# An antibody Fv against a formylmethanofuran dehydrogenase subunit E domain-containing protein

The target was a formylmethanofuran dehydrogenase subunit E domain-containing protein from Methanosarcinaceae.

Target sequence: MVTEISLNTICGHTTKVIATKEGKNTRIHIDTTCEKLKKWGTDFDMEMKDLMGGSETVLAQKTDKAPLTPTCFVPTTVMNACWLENGMISKNLAREMGKMEIIFDKLE

Starting Fv, numbered sequentially along each chain: VH: QVQLVQSGAEVKKPGASVKVSCKAFGYTFTNYQIHWVRQAPGQGLEWVGWIDPKSGKTNYAQKFQGRVTMTRDTSISTAYMELSRLRSDDTAVYYCARFDRVTEWFDIWGQGTMVTVSS VL: DIQMTQSPSSVSASVGDRVTIACRASESIDSPVNWYQQRPGKAPQLLIYAAIMLQSGVPSRFSGSGSGTDFTLTINSLQPEDFATYYCQQYSNGVSTFGGGTKLEIK

Structure prediction before any mutation:
Amino acid sequence: MVTEISLNTICGHTTKVIATKEGKNTRIHIDTTCEKLKKWGTDFDMEMKDLMGGSETVLAQKTDKAPLTPTCFVPTTVMNACWLENGMISKNLAREMGKMEIIFDKLE
Amino acid sequence: QVQLVQSGAEVKKPGASVKVSCKAFGYTFTNYQIHWVRQAPGQGLEWVGWIDPKSGKTNYAQKFQGRVTMTRDTSISTAYMELSRLRSDDTAVYYCARFDRVTEWFDIWGQGTMVTVSS
Amino acid sequence: DIQMTQSPSSVSASVGDRVTIACRASESIDSPVNWYQQRPGKAPQLLIYAAIMLQSGVPSRFSGSGSGTDFTLTINSLQPEDFATYYCQQYSNGVSTFGGGTKLEIK
């Protein structure tokens, strides 16, 4: 089983998050053109405790070592990929909707 | 403050119909499906069906096809379930519940409406 | 349709005991599994969502685990208020399915 999410954001980089369940852990691979993400780390494991969120996750630890722009969606995209791969979010809803997006309705 | 409030208990004879209401408070009614779940005395939970208040689309459990009709009135944020051709084994508490599409759970339940079918 | 088989159907336990309740899906599922607590005469309440996540206000003595076909709810150090009926639930292809329930009674 594998979950792949492509991320298109206003930063202009191409990024794909790939989550594969391997026993109790979920392996993350990030294919990206972003140098900040390459320093942040593109290959790592998420344990079940990391999927619960909070300040003690591997994602938080990685960000402490190599900060991302605070508006970067990649940490959230990794969490969504993990939740989908582990059946914690409806895959059928994700397939039906096809995408998640932020819409800039009004900028004055 | 978010809650679902259902209509009062009903006593019906076999062959009659019952219509239960479920009024939503504290949230945007059209953003969530309303599901109906019943529970016969001493028994487990049995899913009856859902309505999408935005579109009016419904889906019913096969067991209830042809006997159940779910409707809504968006102007008063109220969902309805009507069950026809009642029989004694329809005696149950009928719950409405708000459905979260992301994690597919029932996060808010109505208090339940007892429907008793007896001759 | 996916069937959810709960076991045991009932269990007698004492305050302070540890209880584990199982829920098995008829086939591997890639949709969330949720747990509800129902006290006598009350509507069900969400206890655990997405197999492992505690709903706000749920004590940490409750925990969930599992994936695929096998899911468990564990209650550590039972309290008097925990004597209730517990249901697992999933939703797929427009249909919601509940387990048959597990009644937890005071010994």

Every structure and binding effect described here was predicted by computation rather than measured.

## The VH CDR3 and VL CDR1 loops

Trial 1 changed VH Val102 to Asn and VL Asp30 to Glu, and scored level with the starting design, which remained the incumbent. Valine had rested against target Ile89 and Leu93 and shared a backbone hydrogen bond with Ser90; asparagine only grazed Leu93. Glutamate kept aspartate's contact with target Lys91, adding a backbone hydrogen bond to it and a salt bridge to Arg95. A loss and a gain may have cancelled, but neither edit was tested alone.

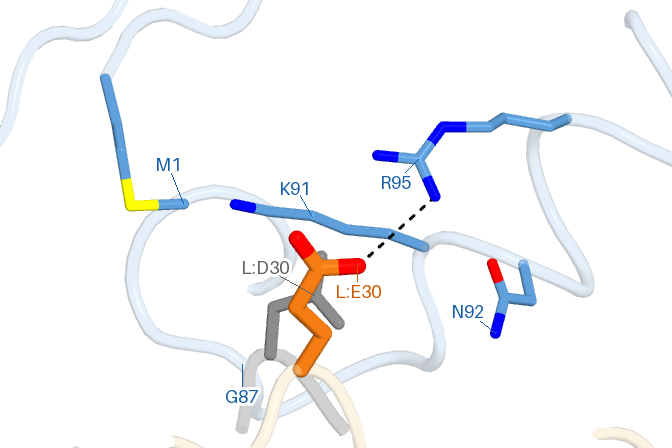
VL Asp30 to Glu, with the old side chain gray, the new one orange, and target Met1, Gly87, Lys91, Asn92 and Arg95 blue. Here and below, any dashes link polar atoms that lie close in one sampled model; some don't hold up in repeat predictions, and the text doesn't count them.

## VL CDR2 and VH position 102

In trial 2, VL Ile52 to Glu was predicted to weaken binding. Isoleucine had nestled among target Met48, Met52 and Met88, whereas the variant could not be placed reliably. A charged carboxylate probably suited this nonpolar patch poorly.

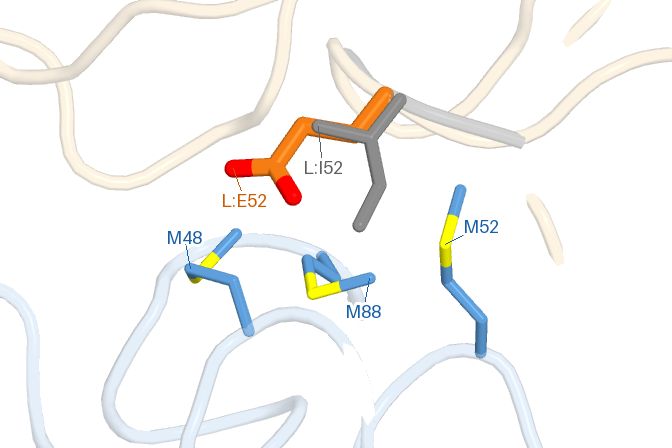
VL Ile52 to Glu, overlaid on the earlier design's pose, with target Met48, Met52 and Met88.

Trial 3, VH Val102 to Phe, was predicted to be tolerated but was not kept. Phenylalanine preserved valine's contacts and reached target Met100, while VL Asp30 lost its packing against target Lys91. There appeared to be room for a ring, but no net reward.

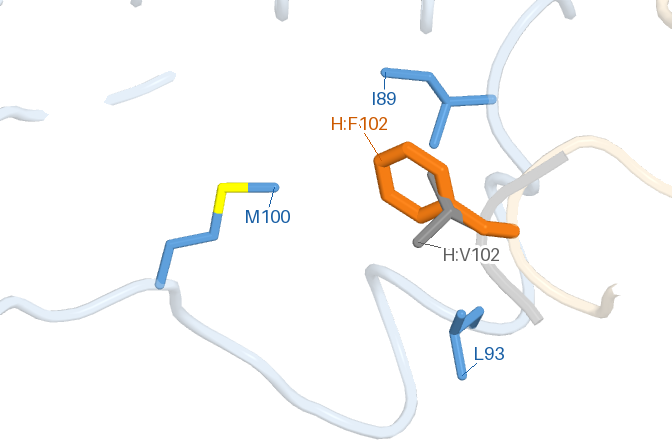
VH Val102 to Phe, with target Ile89, Leu93 and Met100.

Trial 4 combined VL Ala50 to Lys with VL Ile52 to Thr, and scored far below the incumbent. Both original residues had touched target Met88, and the variant had no dependable pose. Adding a long charged side chain while trading isoleucine for a smaller, polar one plausibly disrupted the methionine patch, though the two effects could not be separated.

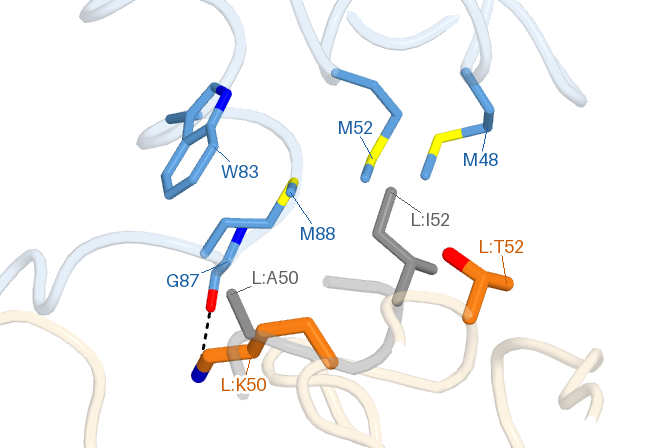
VL Ala50 to Lys and VL Ile52 to Thr, with target Met48, Met52, Trp83, Gly87 and Met88.

With VL Ile52 to Val in trial 5, predicted affinity was essentially unchanged, and isoleucine stayed. Valine, one carbon shorter, retained target Met48 but lost Met52 and Met88. Set beside the glutamate result, this suggested that nonpolar character mattered more here than full reach.

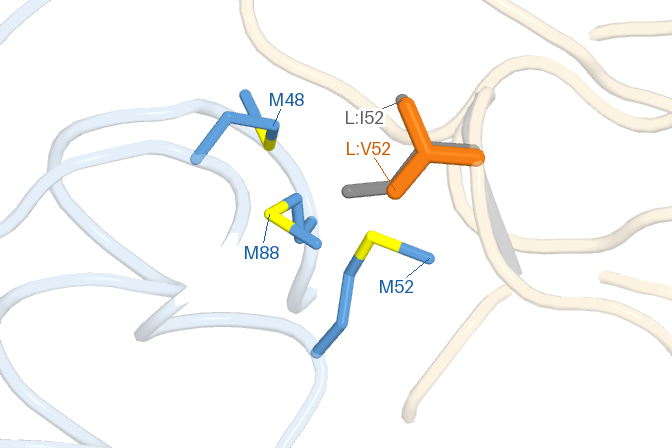
VL Ile52 to Val, with target Met48, Met52 and Met88.

Trial 6, VL Ala51 to Ile, was predicted to strengthen binding and became the incumbent. Alanine had made no consistent target contact, while isoleucine brushed target Asn86, Gly87 and Met88. Neighbouring VL Ala50 gained contact with target Trp83, although VH Val102 lost target Ile89. With such light contacts of its own, isoleucine may have acted by adjusting how the loop sat.

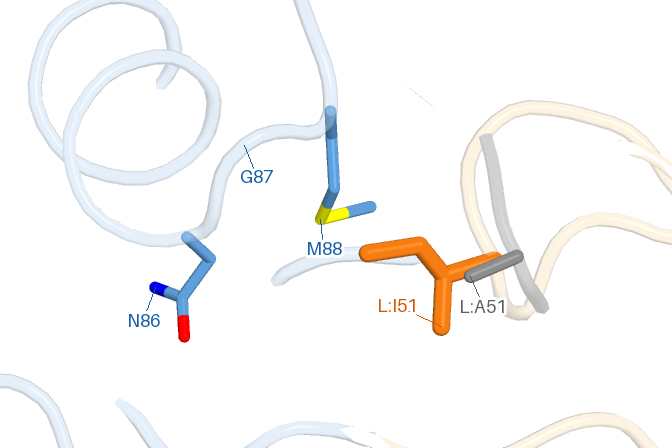
VL Ala51 to Ile, with target Asn86, Gly87 and Met88.

In trial 7, VL Met53 to Val decreased predicted affinity. Methionine had spanned target Met52 and Trp83, but valine reached only Trp83. VH Val102 regained target Ile89, evidently without compensating. A long, flexible side chain seemed to fit VL position 53 better than a short, branched one.

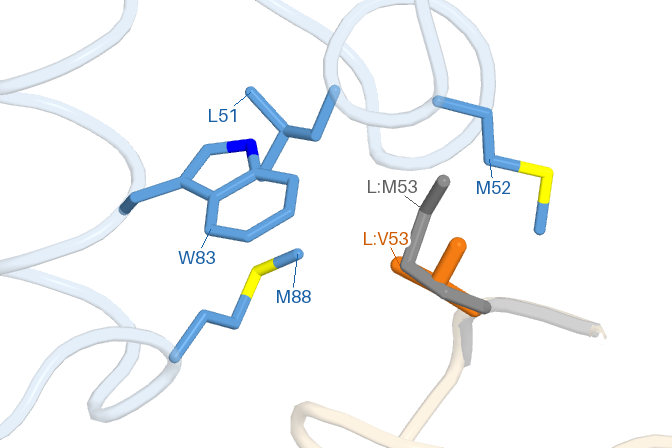
VL Met53 to Val, with target Leu51, Met52, Trp83 and Met88.

Trial 8 paired VL Ala50 to Ile with VL Met53 to Lys, and was predicted to be severely damaging. The original residues had together covered target Met52, Trp83 and Met88; their replacements could not be positioned with confidence. Crowding at VL position 50, charge at 53, or both could have been responsible.

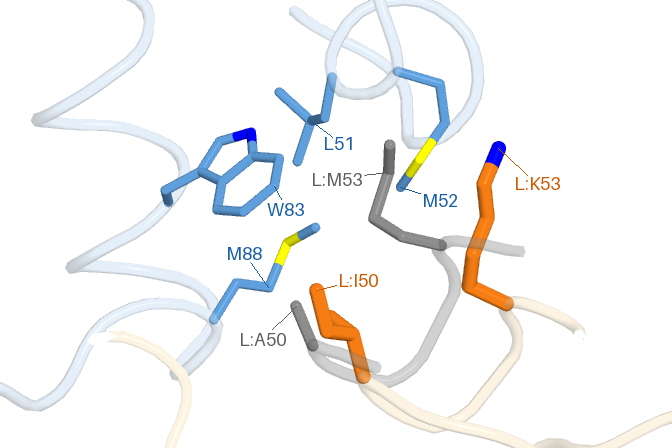
VL Ala50 to Ile and VL Met53 to Lys, with target Leu51, Met52, Trp83 and Met88.

## Along the target from Gly87 to Glu96

Trial 9, VH Val102 to Leu, scored about the same as the incumbent and was set aside. Leucine kept the backbone hydrogen bond to target Ser90 and restored contact with Ile89. As with phenylalanine, extra nonpolar contact brought no clear benefit.

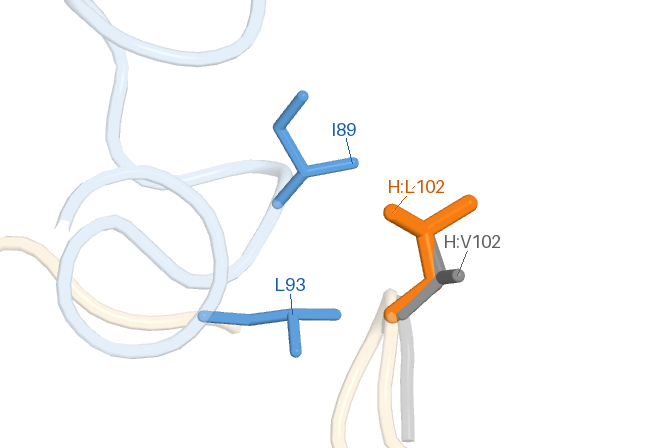
VH Val102 to Leu, with target Ile89 and Leu93.

Trial 10 changed VL Asp30 to Tyr, and predicted affinity decreased. In the incumbent, aspartate formed salt bridges with target Lys91 and Arg95 and a backbone hydrogen bond with Lys91. Tyrosine lay against target Met1 and Lys91 but made none of these bonds, so losing the negative charge beside two basic residues was the likely cost.

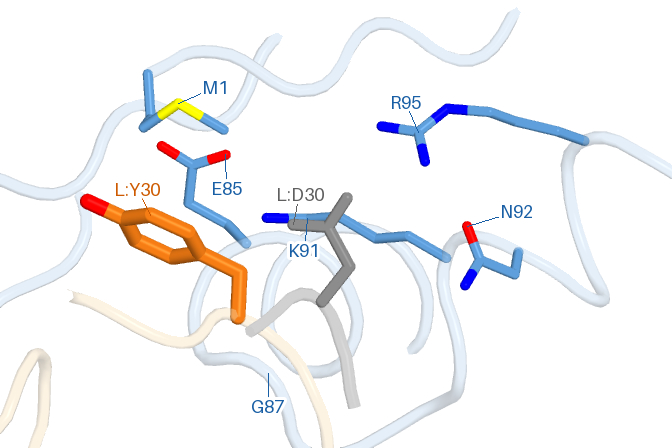
VL Asp30 to Tyr, with target Met1, Glu85, Gly87, Lys91, Asn92 and Arg95.

In trial 11, VH Val102 to Ser was predicted to be tolerated, and valine stayed. Serine lost the backbone hydrogen bond to target Ser90 and only skimmed Ile89, Ser90 and Leu93. Neither that bond nor side-chain size appeared decisive at this position.

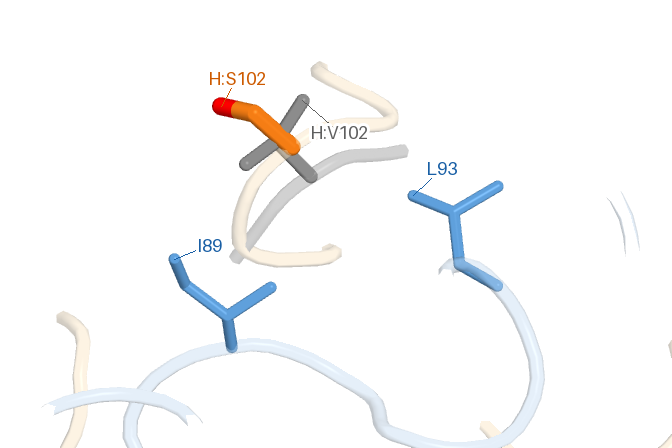
VH Val102 to Ser, with target Ile89 and Leu93.

Trial 12, VL Pro32 to Gly, was predicted to weaken binding greatly. The proline ring had pressed against target Met88 and Ile89, whereas glycine offered only a backbone hydrogen bond to Gly87. Proline restricts the backbone and glycine frees it, so the edit probably sacrificed loop rigidity as well as packing.

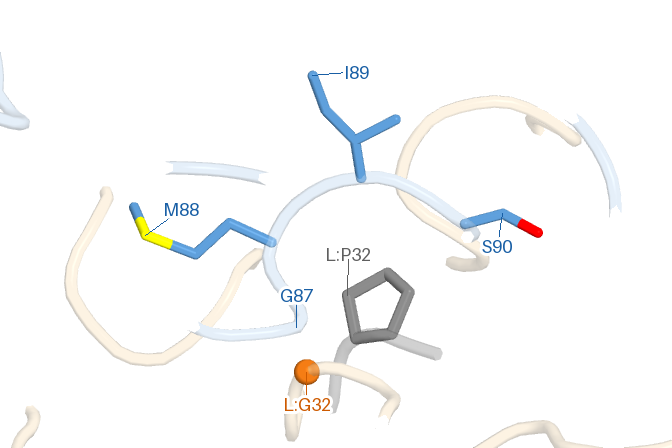
VL Pro32 to Gly, with target Gly87, Met88, Ile89 and Ser90.

Trial 13 joined VH Trp105 to Ser with VL Ser31 to Asp and scored above the incumbent, so both edits were carried forward. Neither residue at VH position 105 made a lasting target contact. VL Ser31 had scarcely reached target Gly87, while aspartate hydrogen-bonded to the backbone of target Lys91. In addition, VL Asp30 gained a hydrogen bond from its backbone to target Lys91, VL Pro32 met target Gly87, and VH Val102 recovered target Ile89. A carboxylate is a good partner for a backbone amide and may have anchored the loop, but an indirect contribution from the VH edit could not be excluded.

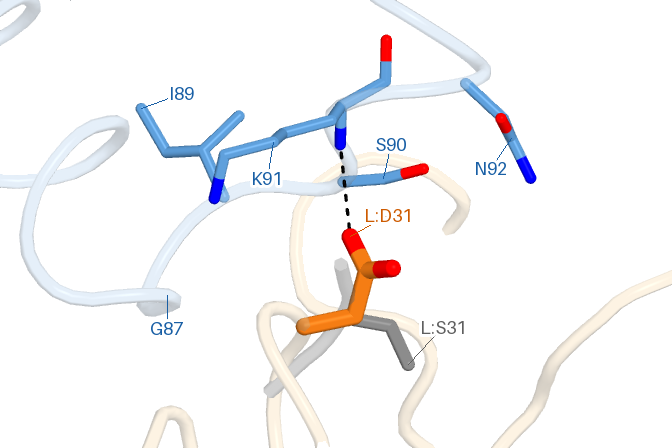
VL Ser31 to Asp, with target Gly87, Ile89, Ser90, Lys91 and Asn92.

In trial 14, VH Glu104 to Asp increased predicted affinity and gave a new incumbent. Glutamate had touched and hydrogen-bonded to target Ser90, which the shorter aspartate hardly reached, so the local contacts did not explain the gain. However, VH Arg101 regained the salt bridge to target Glu96 seen in the starting design. The shorter side chain may have let the loop settle in favour of that pair.

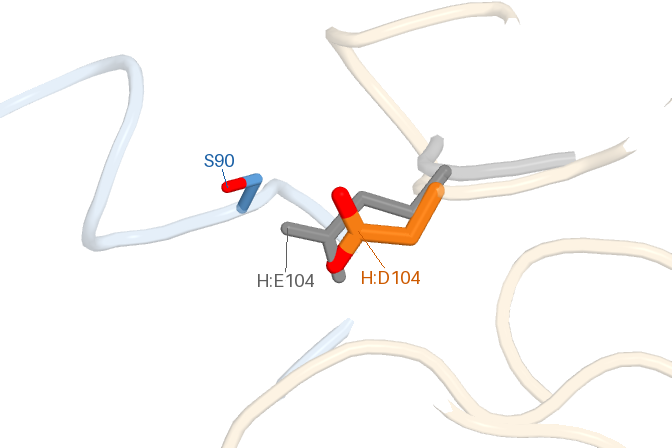
VH Glu104 to Asp, with target Ser90.

Trial 15 changed VL Asp30 to Leu and VL Pro32 to Asn, and scored far below the incumbent. Leucine preserved aspartate's contact with target Met1 and its backbone hydrogen bond to Lys91. Asparagine hydrogen-bonded to the target backbone at Gly87 and Met88 but lost proline's packing against Gly87 and Ile89, and VL Met53 lost target Met88. The glycine result pointed toward proline's removal as a cause, although the lost charge at VL position 30 may also have mattered.

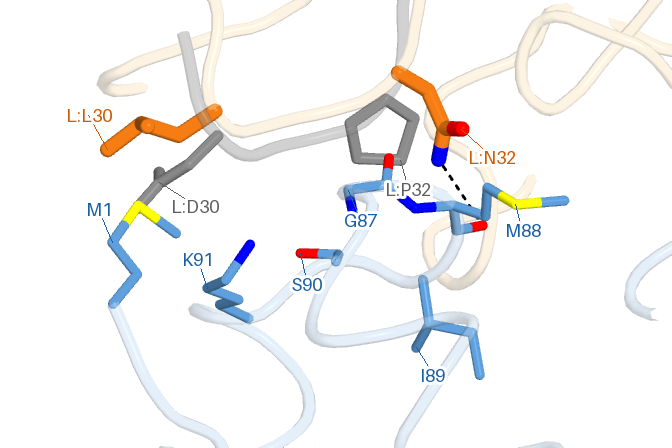
VL Pro32 to Asn and VL Asp30 to Leu, with target Met1, Gly87, Met88, Ile89, Ser90 and Lys91.

## The interface as a whole

The best design was that of trial 14, which scored far above the start. It carried VL Ser31 to Asp, VL Ala51 to Ile, VH Glu104 to Asp and VH Trp105 to Ser.

Final Fv: VH: QVQLVQSGAEVKKPGASVKVSCKAFGYTFTNYQIHWVRQAPGQGLEWVGWIDPKSGKTNYAQKFQGRVTMTRDTSISTAYMELSRLRSDDTAVYYCARFDRVTDSFDIWGQGTMVTVSS VL: DIQMTQSPSSVSASVGDRVTIACRASESIDDPVNWYQQRPGKAPQLLIYAIIMLQSGVPSRFSGSGSGTDFTLTINSLQPEDFATYYCQQYSNGVSTFGGGTKLEIK

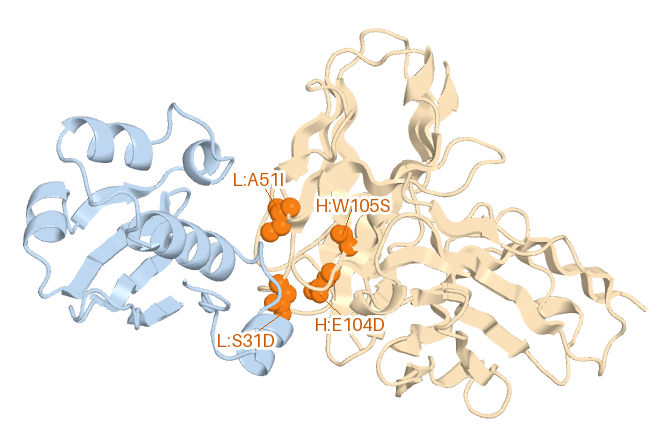
The final complex, with the target pale blue, the binder pale orange and the side chains that differ from the start as orange spheres.

The predictions favoured a nonpolar VL CDR2 against target Met48, Met52, Trp83 and Met88: alanine at VL position 50, isoleucine at 51, isoleucine or valine at 52, and methionine at 53. In VL CDR1, they favoured Pro32 against target Gly87 to Ile89, and acidic residues at VL positions 30 and 31 near target Lys91, although VL Asp31 was tested only alongside VH Ser105. In VH CDR3, aspartate was preferred to glutamate at 104, with VH Arg101 meeting target Leu93 and Glu96, while VH position 102 accepted small, large and polar side chains alike.

The changes to avoid, by these predictions, were placing charge against the methionine patch, shortening VL Met53 to valine, exchanging VL Asp30 for a bulky uncharged residue, and replacing VL Pro32, even with a residue that added hydrogen bonds.